# Minibinder variants against guanylate kinase

The target is guanylate kinase from Planctomycetota.

Target sequence: MNGTGLLVIISGPSGAGKTTIAHEVERRVGATFSVSMTTRAQTAKDVDGQDYVFVSDERFRAEIERGGLLEWAEVFGRCYGTPREPVERAVADGRTMLLEIDVQGAVQVKEKMPDALTIFILPPDEATLLQRLRDRKREGEDQIQKRFAEARREIALARESGAYDVFIVNDDLERAIGEAEGRVRERMSASG

Starting binder sequence: MSEEDFEELRKKFGDEPAKFLKALERGEDPDFLDEEYKYNPRSYAYYLARNEPELREFFKVDI

A model of the two together, with the target as the first chain:
Amino acid sequence: MNGTGLLVIISGPSGAGKTTIAHEVERRVGATFSVSMTTRAQTAKDVDGQDYVFVSDERFRAEIERGGLLEWAEVFGRCYGTPREPVERAVADGRTMLLEIDVQGAVQVKEKMPDALTIFILPPDEATLLQRLRDRKREGEDQIQKRFAEARREIALARESGAYDVFIVNDDLERAIGEAEGRVRERMSASG
Amino acid sequence: MSEEDFEELRKKFGDEPAKFLKALERGEDPDFLDEEYKYNPRSYAYYLARNEPELREFFKVDI
Repeated sequence: MNGTGLLVIISGPSGAGKTTIAHEVERRVGATFSVSMTTRAQTAKDVDGQDYVFVSDERFRAEIERGGLLEWAEVFGRCYGTPREPVERAVADGRTMLLEIDVQGAVQVKEKMPDALTIFILPPDEATLLQRLRDRKREGEDQIQKRFAEARREIALARESGAYDVFIVNDDLERAIGEAEGRVRERMSASG
Repeated sequence: MSEEDFEELRKKFGDEPAKFLKALERGEDPDFLDEEYKYNPRSYAYYLARNEPELREFFKVDI
């Protein structure tokens, strides 16, 4: 098979609607999400290989050392990362894979797979961002302001990183989904 | 973590951060978080690290 697939990375701050957009793109283009690797304990609710690939600390460290992860982070003693081989296999097989990750993860992945399509979802403006955060949470104003500040930092980081090919404003959800789908399909055709 | 430890975290950092830390300690998914965080706990951890300096030391990522 000579056709090449596509890795699509979707990022965005809290309140921008990135998760809804990512799931709709997955459904519309027939893609699948990457399954993350983690060192957190598997619970009775988890299905290994579907929710996560559950590994020991030693196995995770070995993957880091051999370059087996596209990106990773340690969060309060638990590691999370994107396994490289399944993504590369999907792309080599002509399939499209989605990865919803933060800006720092996207930078790591883009360095290792520069042909990945990186999309960052933006709110229309700061007032709308703030309103969406207030509408989604039953928190006090202090916590809403902290989330708002973090969302603004994430936008700034995305712009400054140089990692993102496309910025999409979610001014209207259906329009934003259509734009994201269109950009993915455009790259799927160019890869082929 | 003890119930006393949980209450101290809740008073200091708020209900949601305390529940998140408790879930991580137990190896559980933070199902109580918004859609944008419950499937990507790393994003919530970055939020905490930037806004709660006393918790930052537990992250090994470039922030």

All structures and binding outcomes described here are computational predictions, not measurements.

## F20M

Predicted affinity decreases with F20M, in the binder's second helix. Neither this variant nor the starting design can be placed reliably on the target, so contacts cannot explain the loss. The starting sequence remains the working design.

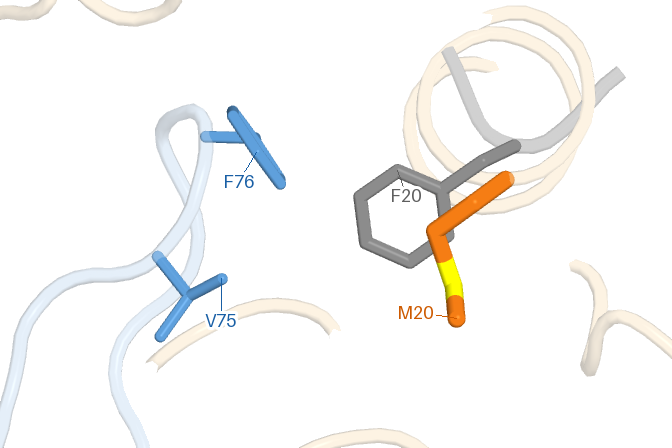
F20M near target Val75 and Phe76, with the old side chain gray, the new one orange and target residues blue. Dashes in these pictures mark polar contacts in a single prediction; the text goes by what most predictions agree on, which may be fewer bonds.

## D29E

The loop mutation D29E leaves predicted affinity essentially unchanged and is not kept. It lengthens the side chain while preserving its charge, and the binding mode stays uncertain.

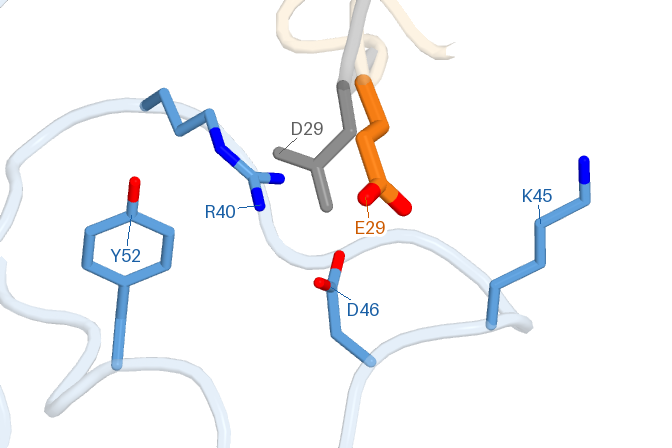
D29E with target Arg40, Lys45, Asp46 and Tyr52.

## E25H/R56L

E25H/R56L is expected to help and becomes the working design. A well-defined complex now emerges. Binder His25, in helix 2, lies against target Gly77 and Arg78 and hydrogen-bonds to Arg78 and the Phe76 backbone. Binder Leu56, in helix 5, meets Phe76. Both suit an aromatic loop with available backbone groups, but their contributions cannot be separated.

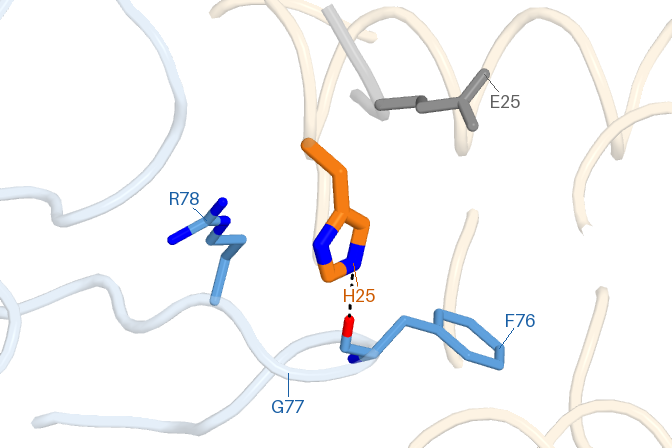
E25H with target Phe76, Gly77 and Arg78.

## E36K

Predicted affinity decreases sharply with E36K, and the binder's placement becomes uncertain. Its Glu36, in helix 3, hydrogen-bonds to target Ser14 and forms a salt bridge with Arg136. Reversing the charge probably turns that attraction into repulsion, and the mutation is dropped.

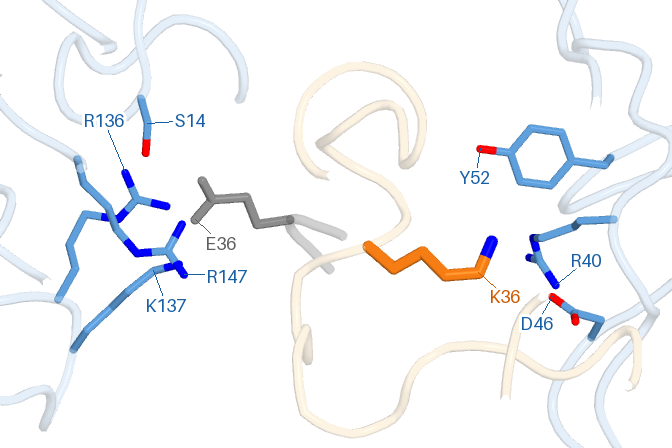
E36K, overlaid on the earlier design's pose, with target residues including Ser14, Arg136 and Lys137.

## E16L/L55I

E16L/L55I is expected to hurt and is discarded. In the working design, Glu16 in helix 2 pairs with target Arg147, though it sits near the like-charged Glu139, and Leu55 in helix 5 contacts target Phe76. The variant has no dependable docking. Either the lost charge or isoleucine's different branching could be responsible.

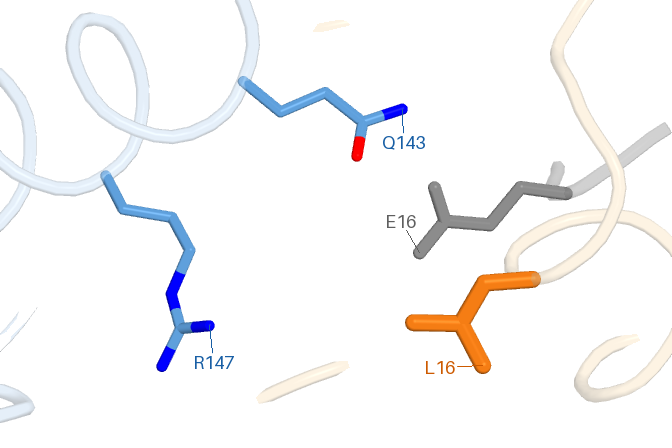
E16L with target Gln143 and Arg147.

## R50N

Predicted affinity increases with R50N, which is carried forward. Binder Arg50, in helix 4, forms a salt bridge with target Glu150 but lies close to the positive Arg153. Neutral asparagine hydrogen-bonds to Glu150 and still touches Arg153, plausibly relieving repulsion. Elsewhere, binder Asp29 gains a salt bridge to target Lys45, while binder Lys38 loses one to target Asp51.

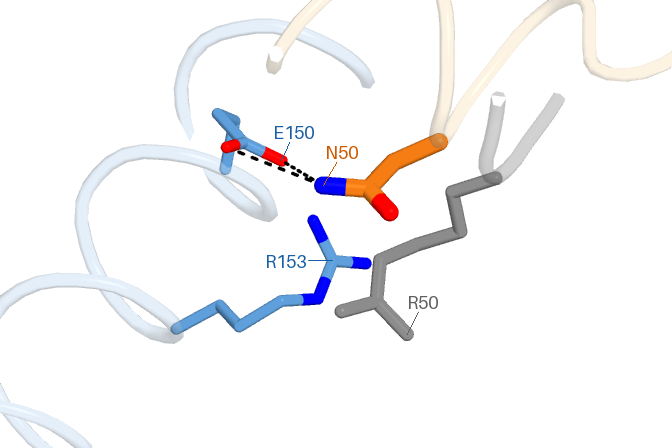
R50N with target Glu150 and Arg153.

## D29Q/E52Y/L55F

A large decrease in predicted affinity follows D29Q/E52Y/L55F, which is set aside. The mutations remove the loop charge paired with target Lys45, replace a loop glutamate grazing target Lys146, and enlarge a side chain beside target Phe76. No reliable complex remains, and no single mutation can be blamed.

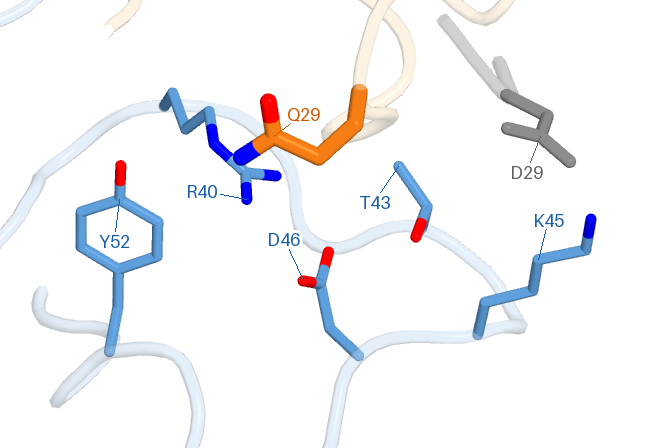
D29Q, overlaid on the earlier design's pose, with target residues including Arg40, Lys45 and Asp46.

## L55Y

L55Y is expected to hurt, so leucine stays. Tyrosine still contacts target Phe76, and binder Phe20 and Asn50 gain contacts with target Phe76 and Glu150, respectively. The contacts therefore do not explain the decrease. Leucine may simply fit best, consistent with the isoleucine and phenylalanine variants, although those carry other mutations.

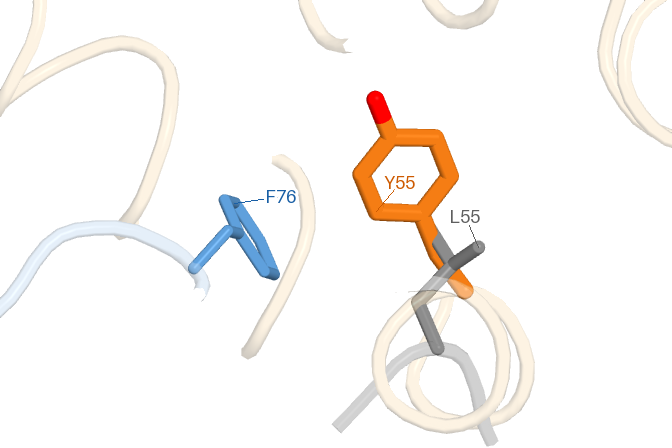
L55Y with target Phe76.

## Y39E

Predicted affinity holds about level with Y39E, in helix 3, and the working design is unchanged. The tyrosine only brushes target Thr19. Glutamate makes fuller contact there but approaches the negative target Glu100, while binder Tyr37 loses its packing against target Arg147. These effects may cancel.

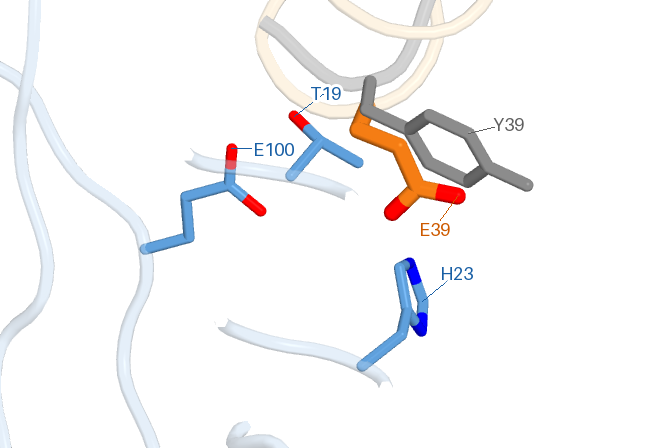
Y39E with target Thr19, His23 and Glu100.

## L24M/E36G

L24M/E36G is expected to hurt severely and is not adopted. Binder Leu24, in helix 2, rests against target Arg40, Arg78 and Tyr80. Binder Glu36 now hydrogen-bonds to the target's Gly15 backbone and forms salt bridges with Lys18 and Arg136. The variant cannot be positioned with confidence. Glycine removes the carboxylate and may loosen the helix, but methionine could also contribute.

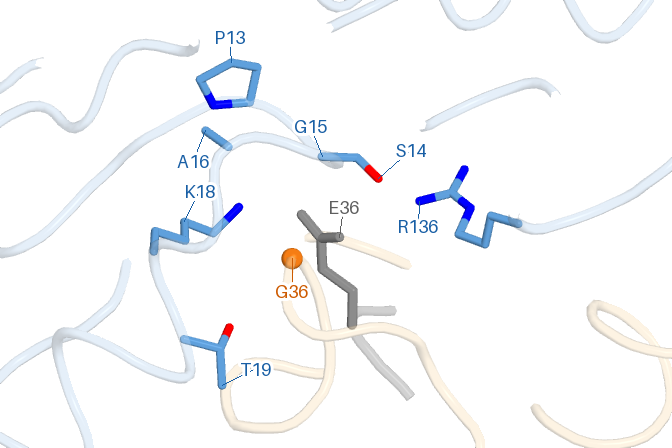
E36G with target Pro13 through Ala16, Lys18, Thr19 and Arg136.

## N51T

With N51T, at the end of helix 4, predicted affinity increases, and the variant becomes the working design. Both side chains contact target Lys146, so the benefit may come from a small repositioning. Binder Pro41, Tyr46 and Ala49 gain contacts with target Arg40, Val75 and Phe76, respectively. Hydrogen bonds to target Arg147 and Gln143 disappear, as does binder Leu24's contact with target Tyr80.

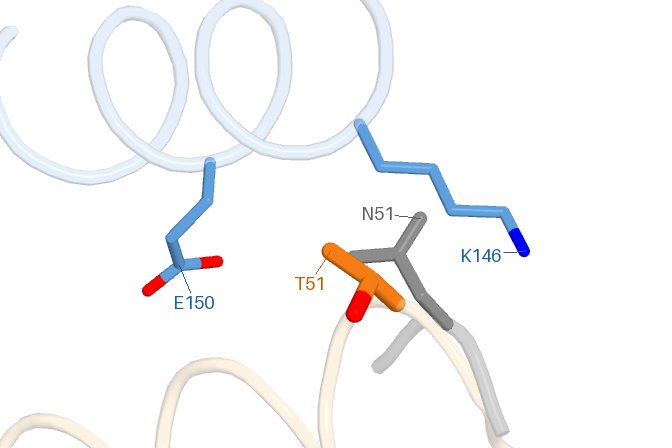
N51T with target Lys146 and Glu150.

## G27N/D29W

The loop mutations G27N/D29W decrease predicted affinity greatly and are dropped. Binder Gly27 lightly touches target Ala41 through Ala44, whereas asparagine contacts Ala41 and hydrogen-bonds to Arg78. Tryptophan trades the salt bridge to target Lys45 for packing against Arg40, Asp46 and Tyr52. Binder Leu24 loses its contacts with target Arg40 and Arg78 and its backbone hydrogen bond to Ala41, suggesting that the added bulk displaces it.

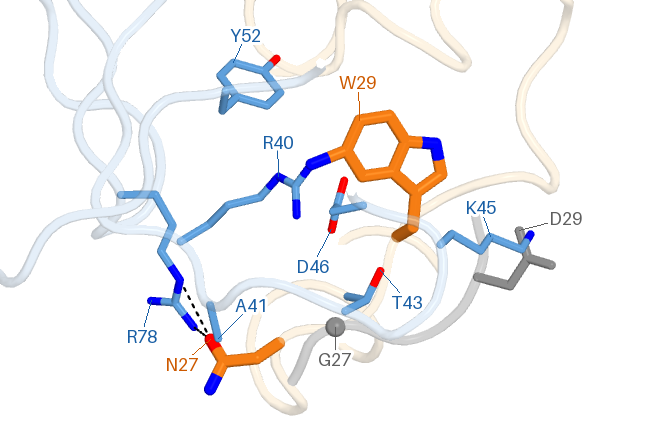
G27N/D29W with target residues including Arg40, Ala41, Lys45, Tyr52 and Arg78.

## P41E/T51P

P41E/T51P, which alters both ends of helix 4, is expected to hurt substantially and is discarded. Binder Pro41 sits against target Arg40 and Tyr80, and binder Thr51 against target Lys146. The variant's docking is unresolved. Proline often suits the start of a helix but disrupts later turns, so either mutation might disturb this segment.

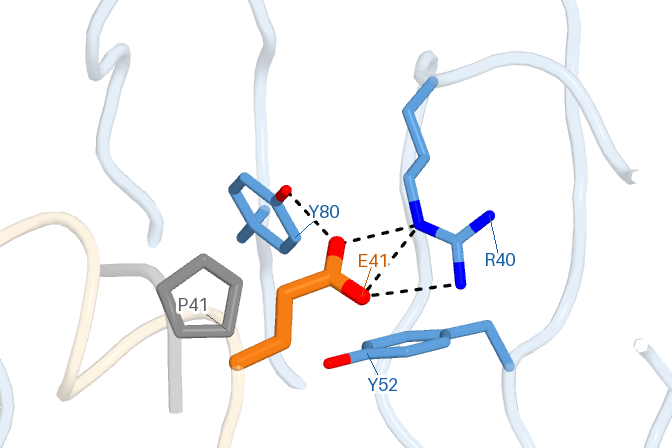
P41E with target Arg40, Tyr52 and Tyr80.

## Y39E/Y46L/Y47L

Predicted affinity increases with Y39E/Y46L/Y47L, and all three mutations are kept. Binder Glu39 hydrogen-bonds to target His23, replacing a backbone hydrogen bond to target Tyr52. In helix 4, Leu46 retains contact with target Val75 and Asp102 but not Gln104, while Leu47 retains target Arg147 and Glu150 but not Lys146. The smaller leucines may seat the helix better. However, Glu39 has a different partner than when it was tried alone, so the credit remains shared.

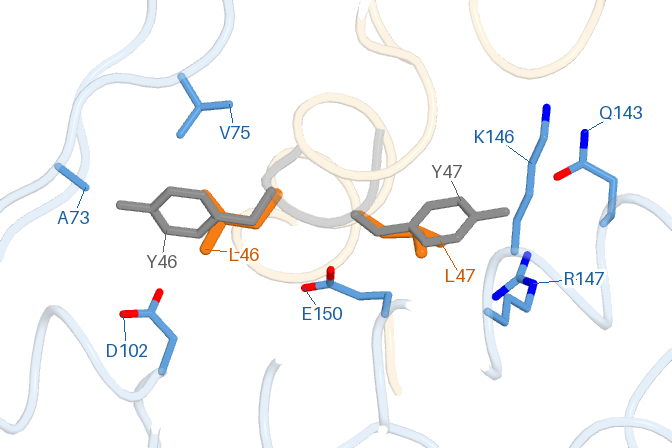
Y46L/Y47L with target residues including Val75, Asp102, Arg147 and Glu150.

## L21M/L24M

L21M/L24M, in helix 2, causes a steep decrease in predicted affinity and is not kept. Binder position 21 still contacts target Phe76. Met24 lies against target Arg78 but loses leucine's contact with Arg40 and its backbone hydrogen bond to Ala41. Neighboring binder His25 also gives up hydrogen bonds and its contact with target Gly77. The flexible methionines may shift this helix, outweighing new contacts with target Lys45 and Phe76.

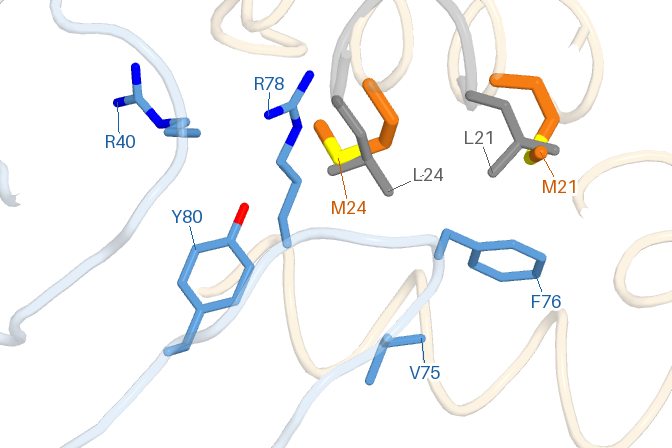
L21M/L24M with target Arg40, Val75, Phe76, Arg78 and Tyr80.

## What the predictions favor

The best design carries E25H/Y39E/Y46L/Y47L/R50N/N51T/R56L. It has a confidently modelled interface and far higher predicted affinity than the start.

Final binder sequence: MSEEDFEELRKKFGDEPAKFLKALHRGEDPDFLDEEYKENPRSYALLLANTEPELLEFFKVDI

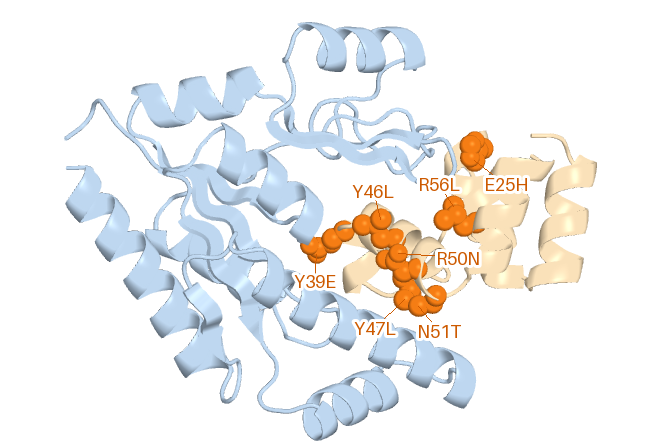
The final complex, with the target pale blue, the binder pale orange and side chains that differ from the start as orange spheres.

The predictions favor a nonpolar surround for target Phe76, supplied by binder Leu21, Leu48, Ala49, Leu55, Leu56 and Phe59, with Ala45 and Leu46 covering target Val75. Beside this patch, binder Leu24 and His25 combine close packing with hydrogen bonds to the target's Ala41, Phe76 and Arg78.

Charged target sites favor complementary side chains. Binder Glu36 engages Lys18, Arg136 and the Ser14–Gly15 loop, and Asp34 also pairs with Arg136. Binder Asp29 and Glu52 meet target Lys45 and Lys146, while binder Arg42 pairs with target Glu71 and Asp102. The mixed charges from target Lys146 to Arg153 appear to suit neutral residues at binder positions 47, 50 and 51.

The predictions disfavor lysine at binder position 36 and tyrosine at 55. On weaker evidence from combined mutations, they also argue against glycine at 36, methionine at 24, added bulk at 27 and 29, and moving proline from the start of helix 4 to its end.